Design review of a minibinder against an ArnR1-like winged helix-turn-helix protein

The starting design was an 81-residue minibinder that lay with its second strand paired against a strand of the target, an ArnR1-like winged helix-turn-helix domain-containing protein from Pirellulales. Nothing was measured in a lab: the structures and the effect of each replacement were computed predictions.

Target sequence: MSQSEQSVLKTFRKFYMSPGKMLCFTSVELDAKKSAFDSLVDKRYLMREKFAGAYSLTSRGYRRMQQFA

Starting design: SNAGASFSMNLDENGIVRLAMAFPKEPSKKDIDSYQKLFDRMYARLEELAEKYGLSKKTVEETRKVIENFQKEIDKLLAEQ

This is the structural model for those sequences.
């Protein structure tokens, strides 16, 4: 997992996210880390939500997020 | 108190206001009052940053529009229930 991907999941950890919640990002954040968000969706760690700019954790992503130091 | 919603608003090293908002995928109708308090806190935080760091009127207005967009999107989400 790249440092950019870890940074995204650590943001979810900072917000105490769980799979029943979604985290909405501004375009600034999304543009800066676009490849990381796309990769985490492709790896099934995140899901895109219908709410614009919003992402949620899958169960797999939630478990992976909890593993970081 | 606990609607499961929160936000982070900070100034980055380039003078950009970074904002992220967390909330439940399926908000209840009971959550409406807590969301209003959340948005009030977002506006208060923006005023605090504007005073403390001397933010330009353009920066403040742009950030206010982002908050207003979140409010509209939450209202649409609740109306769809």
């Amino acid at each position: 997992m790249s440092q950019s991907e870890q940074s995204v999941l650590k943001t979810f950890r900072k917000f105490y996210m769980s799979p029943g919640k979604m985290l909405c990002f501004t375009s600034v954040e999304l543009d800066a880390k676009k490849s990381a968000f796309d990769s985490l969706v492709d790896k099934r760690y995140l899901m895109r939500e219908k709410f614009a700019g919003a992402y949620s954790l899958t169960s797999r992503g939630y478990r992976r997020m909890q593993q970081f130091a | 108190s606990n609607a499961g919603a929160s936000f982070s608003m900070n100034l980055d090293e380039n003078g950009i206001v970074r904002l992220a908002m967390a909330f439940p995928k399926e908000p209840s109708k009971k959550d409406i009052d807590s969301y209003q308090k959340l948005f009030d806190r977002m506006y208060a935080r923006l005023e605090e940053l504007a005073e403390k760091y001397g933010l330009s009127k353009k920066t403040v207005e742009e950030t206010r529009k982002v908050i207003e967009n979140f409010q509209k999107e939450i209202d649409k989400l609740l109306a769809e229930q």

Below, target residues are marked as such, and all others belong to the binder. Met21 and Phe23 made backbone hydrogen bonds with target Cys24 and Met22, respectively. Just beyond the strand, Lys25 formed a salt bridge with target Glu49. Ser8, Ala20 and Ala22 gathered around target Phe15, while Phe70 and Glu73, in the second helix, leaned on target Phe51. Each variant was built from and compared with the best design so far, called the template.

The first replacement was Ala20→Met, and predicted binding improved. Alanine, on the second strand, had reached only target Phe15, whereas methionine also lay against target Thr11 and Phe25. Its long, flexible side chain probably filled a largely nonpolar hollow that a methyl group left open. This variant became the template.

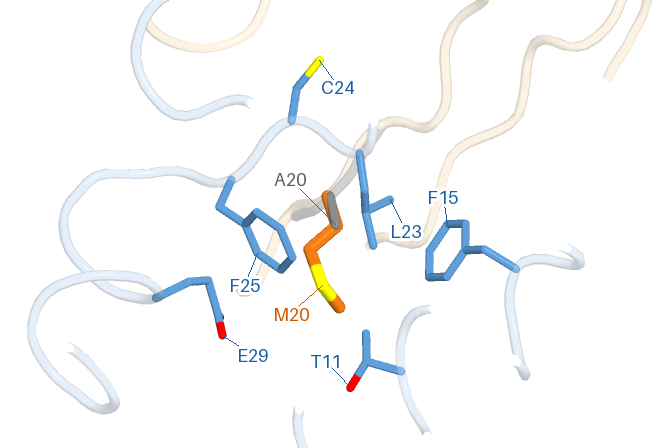
Ala20→Met near target Thr11, Phe15 and Phe25, with the old side chain gray, the new one orange and target residues blue. Throughout, dashed lines are the polar contacts of just the one model drawn; the description keeps to bonds found in a majority of the models.

As for Phe7→Trp, the binder ended up with weaker predicted binding. Either ring at this first-strand position only grazed target Phe15. Neighbouring Ser8 lost its contact with that residue, although Leu77 gained one with target Phe51. The bulkier ring may have unsettled the strand.

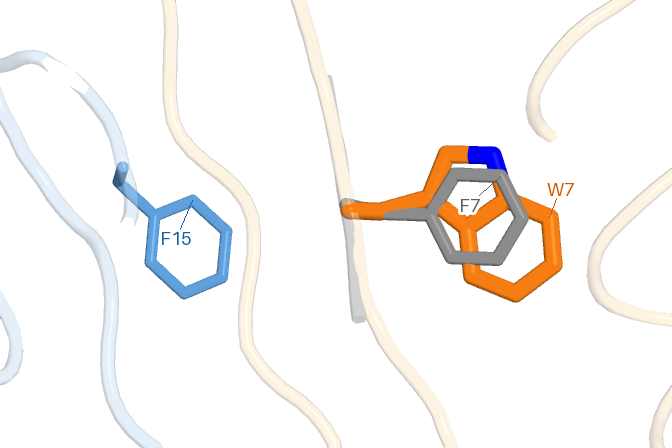
Phe7→Trp beside target Phe15.

Carrying Leu19→Tyr, the binder was predicted to bind far worse than the template. Leucine, on the second strand, had skimmed target Cys24 and Thr26, and tyrosine rested more fully on the latter. The contacts did not explain so large a loss, though the ring may have fitted poorly beside the paired strands.

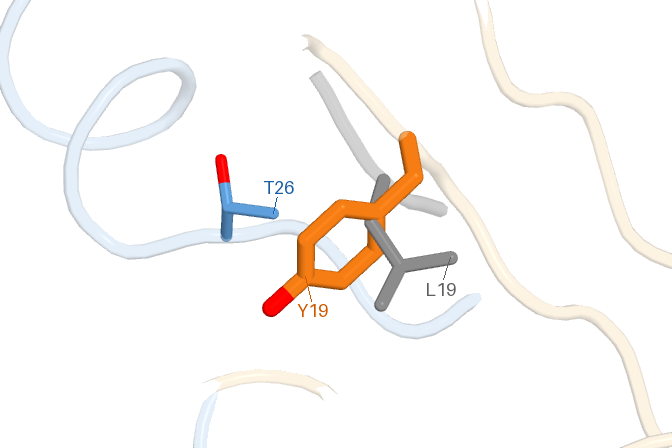
Leu19→Tyr beside target Thr26.

The Ile16→Val variant was modelled as a weaker binder than the template. Both side chains made only glancing contact with target Val28 from the second strand. Valine has one carbon fewer to bury, but no change in contacts accounted for the result.

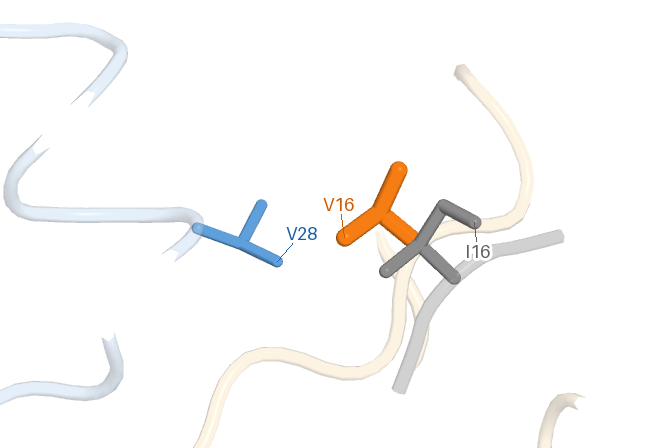
Ile16→Val next to target Val28.

Predicted binding with Arg18→Lys held about level, and the template stayed. Arginine had lain against target Glu29 in a salt bridge, whereas lysine scarcely reached it from the second strand. Elsewhere, Glu73 gained a hold on target Ala52 and Lys25 slipped off target Met22. The bridge was perhaps worth little, or its loss was offset.

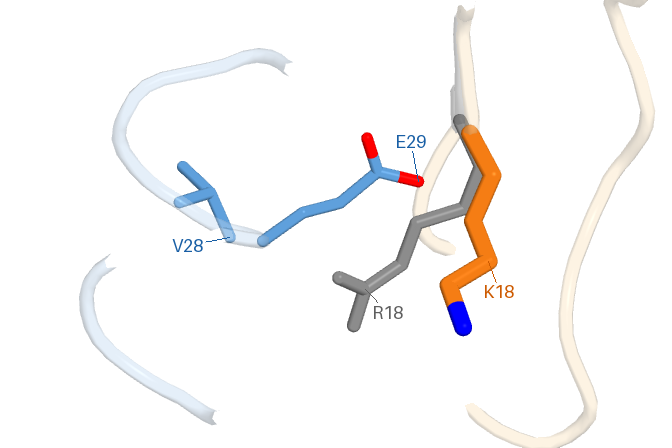
Arg18→Lys with target Val28 and Glu29.

Next came Lys25→Tyr, and predicted binding worsened sharply. From its loop, lysine had fitted against target Gly20, Lys21, Met22, Glu49 and Ser56, with a backbone hydrogen bond to the glycine and a salt bridge to the glutamate. Tyrosine kept only the packing along target Gly20 to Met22, and the hydrogen bond from Gly4 to target Lys21 also went. A neutral ring apparently could not stand in for a slender chain with a positive tip.

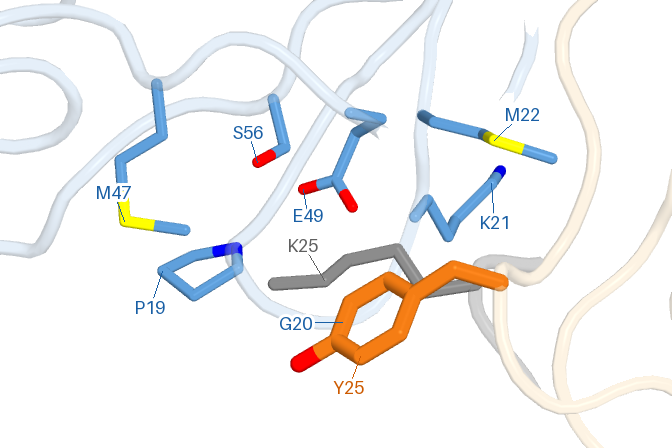
Lys25→Tyr among target Gly20, Lys21, Met22, Glu49 and Ser56.

As for Met21→Lys, the binder ended up binding worse in the prediction. The backbone hydrogen bond and packing with target Cys24 survived, but this position lost target Phe51, which Leu77 now touched, and Met20 lost target Thr11. A charged end probably suited this nonpolar patch less well than methionine did.

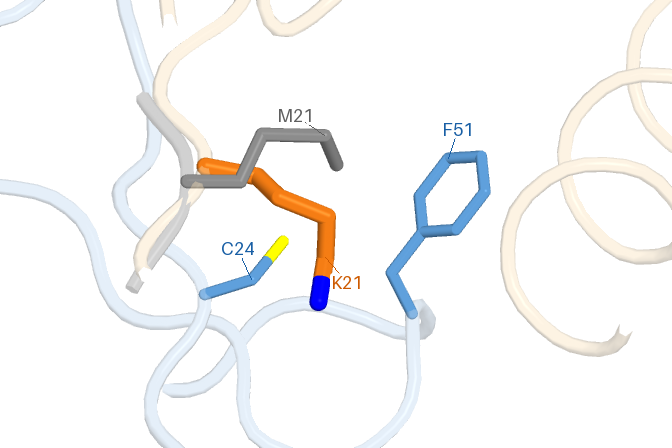
Met21→Lys with target Cys24 and Phe51.

Carrying Leu19→His, the binder was expected to bind far worse than the template. Like tyrosine, histidine settled against target Thr26, which leucine had only brushed. That two different rings fared so badly suggested a problem of shape, although the contacts did not reveal it.

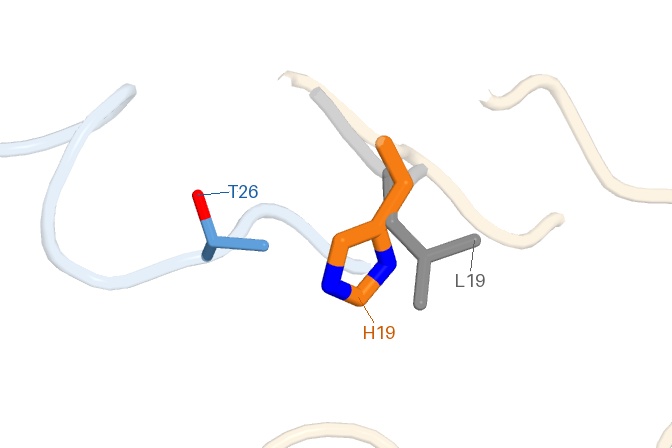
Leu19→His beside target Thr26.

The Ile74→Leu variant was predicted to be the stronger binder. This second-helix position itself drew back from target Phe51, but Leu77 came against that ring, and Glu73 gained packing and a hydrogen bond to the backbone of target Ala52. Leucine suits helices better than the β-branched isoleucine and may have seated this one better, though the same new contacts had appeared in variants that brought no gain. Leu74 joined Met20 in the template.

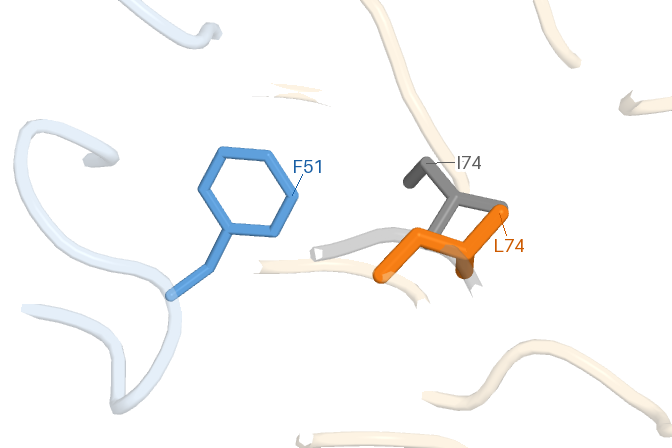
Ile74→Leu next to target Phe51.

Computed binding with Glu73→Ile was about unchanged, and glutamate was retained. Isoleucine stayed on target Phe51 but gave up the packing and hydrogen bond at target Ala52. Contacts along the strand shifted both ways, with Phe23 gaining packing against target Cys24 as Met21 lost it. The hydrogen bond therefore seemed dispensable.

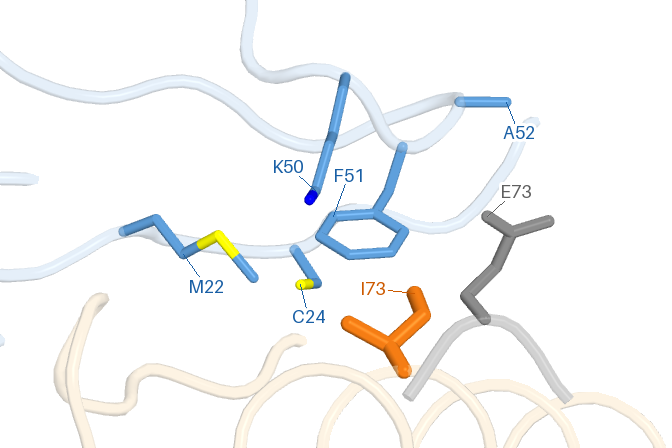
Glu73→Ile near target Lys50, Phe51 and Ala52.

The next replacement was Lys25→Gly, and predicted binding fell steeply. With no side chain, the position lost its salt bridge to target Glu49 and all its close packing. The backbone hydrogen bond to target Gly20 went too, perhaps because glycine loosened the loop. New contacts elsewhere, including Pro27 against target Met22, evidently did not compensate.

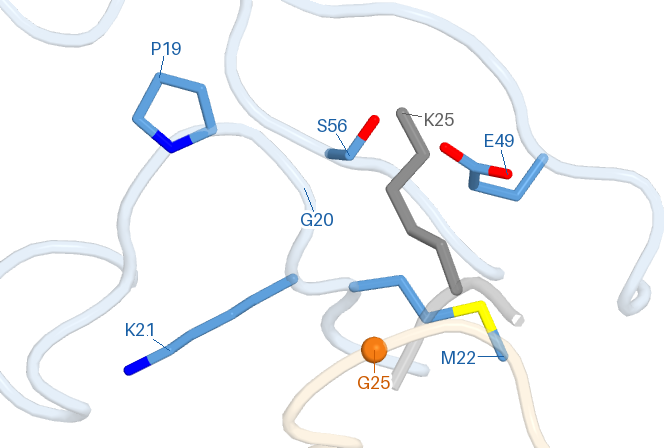
Lys25→Gly among target Gly20, Lys21, Met22, Glu49 and Ser56.

As for Leu19→His, now made in the template containing Leu74, the binder again ended up with far weaker predicted binding. Histidine once more pressed on target Thr26, while Met21 lost target Phe51 and Glu73 lost its hydrogen bond to target Ala52. The ring was thus poorly tolerated with either version of the helix.

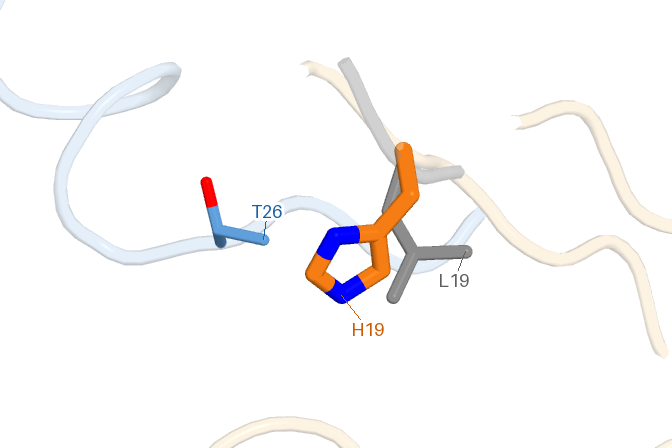
Leu19→His shown with target Thr26.

Carrying Pro24→Leu, the binder was modelled to bind worse than the template. Both residues, at the end of the second strand, only skirted target Gly20, Lys21 and Met22. However, Phe23 took over from Met21 in packing against target Cys24 and Phe51, and Leu77 left the latter. Proline's rigid backbone may have helped to position its neighbours.

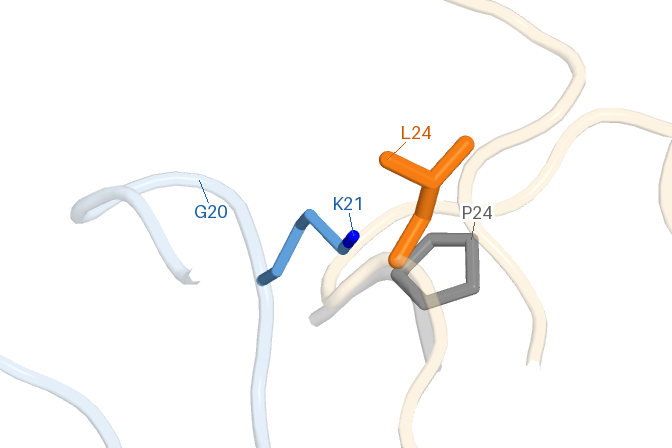
Pro24→Leu near target Gly20 and Lys21.

The Phe70→Arg variant came out weaker than the template in predicted binding. Phenylalanine had covered target Cys24 and Phe51. Arginine kept only the latter and added hydrogen bonds to the backbone of target Phe25 and Ala52, while Glu73 lost its own hold on that alanine. The new polar bonds probably did not repay the cost of putting a charge on a nonpolar surface.

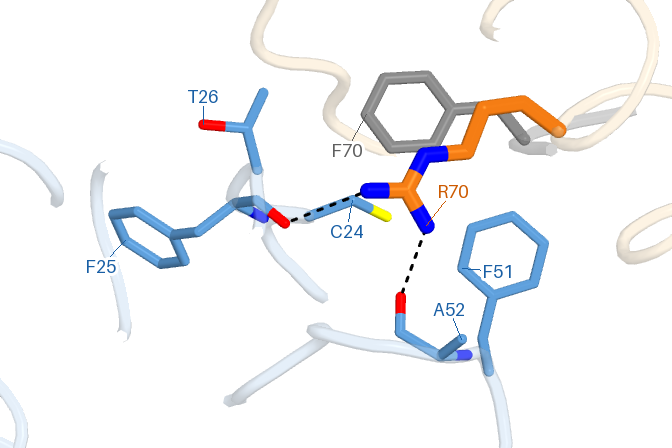
Phe70→Arg among target Cys24, Phe25, Phe51 and Ala52.

Predicted binding with Glu73→Arg worsened. Arginine remained against target Phe51 and hydrogen-bonded to the backbone of target Lys50 instead of target Ala52, and the salt bridge from Glu80 to target Lys50 disappeared. Since isoleucine had left target Ala52 without penalty, the likelier cause was the positive charge near the target's lysine, along with the lost bridge.

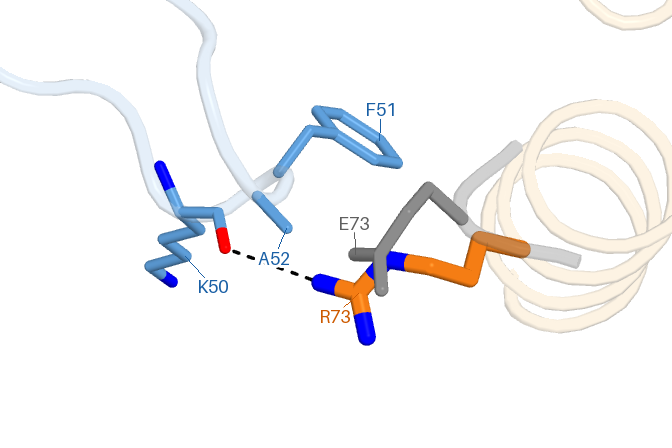
Glu73→Arg with target Lys50, Phe51 and Ala52.

Then came Phe23→Ile, and predicted binding improved. In the template, phenylalanine had packed only against target Met22. Isoleucine preserved that contact and the backbone hydrogen bond while also engaging target Cys24 and Phe51, without displacing Met21. Its compact, β-branched shape favors strands and probably fitted this crowded patch better. Ile23 was carried into the template.

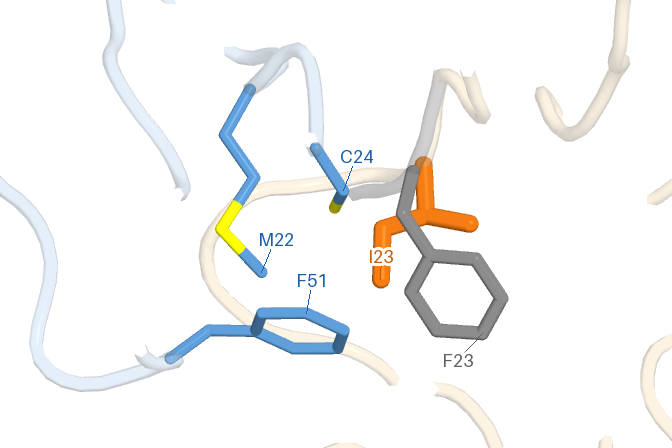
Phe23→Ile among target Met22, Cys24 and Phe51.

As for Phe70→Trp, the binder ended up with about the same predicted binding, and phenylalanine stayed. Phe70 by now lay against target Cys24, Phe25 and Phe51, and tryptophan kept these and added target Thr26. The site seemed to have room for a larger aromatic ring without rewarding it.

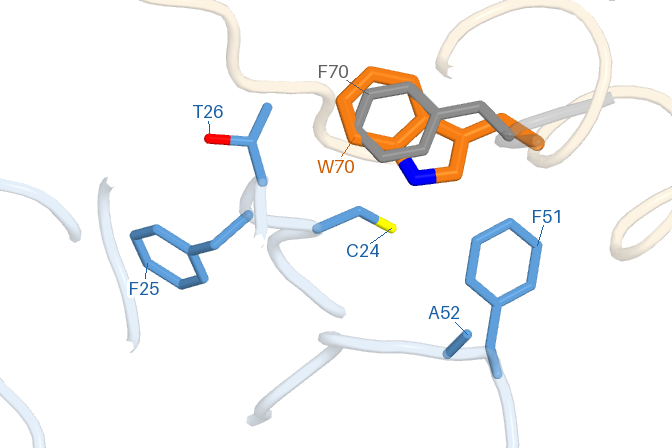
Phe70→Trp among target Cys24, Phe25, Thr26 and Phe51.

The best design overall combined Ala20→Met, Ile74→Leu and Phe23→Ile. It was predicted to bind far better than the starting design, and its interface was modelled with confidence.

Final design: SNAGASFSMNLDENGIVRLMMAIPKEPSKKDIDSYQKLFDRMYARLEELAEKYGLSKKTVEETRKVIENFQKELDKLLAEQ

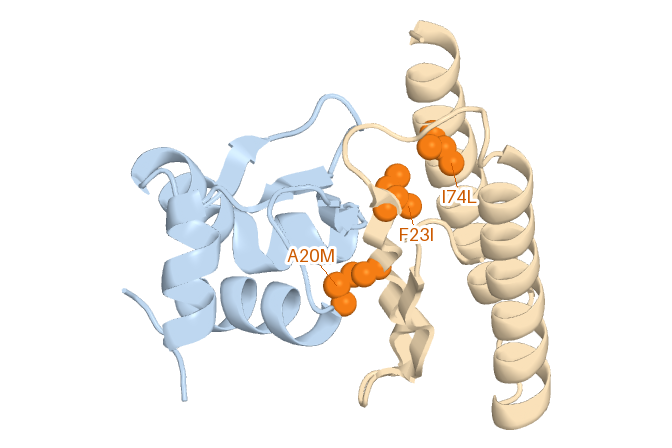
The final complex, with the target pale blue, the binder pale orange and the side chains that differ from the start as orange spheres.

Against this target, the predictions favored a strand paired with target Met22 and Cys24 and flanked by nonpolar side chains. On one face, a long residue such as Met20 reached target Thr11, Phe15 and Phe25. On the other, Met21, a compact Ile23 and an aromatic residue at position 70 covered target Cys24 and Phe51, with Leu77 also against that ring and leucine preferred at position 74. Beyond the strand, they favored Lys25 reaching target Glu49, preceded by Pro24. Position 18 accepted arginine or lysine, and position 73 glutamate or isoleucine.

The predictions weighed most heavily against replacing Lys25 with tyrosine or glycine, and against an aromatic ring in place of Leu19. They also disfavored positive charge at positions 21, 70 and 73, around target Phe51, as well as tryptophan for Phe7 and valine for Ile16. Even residues that hardly met the target could matter for predicted binding.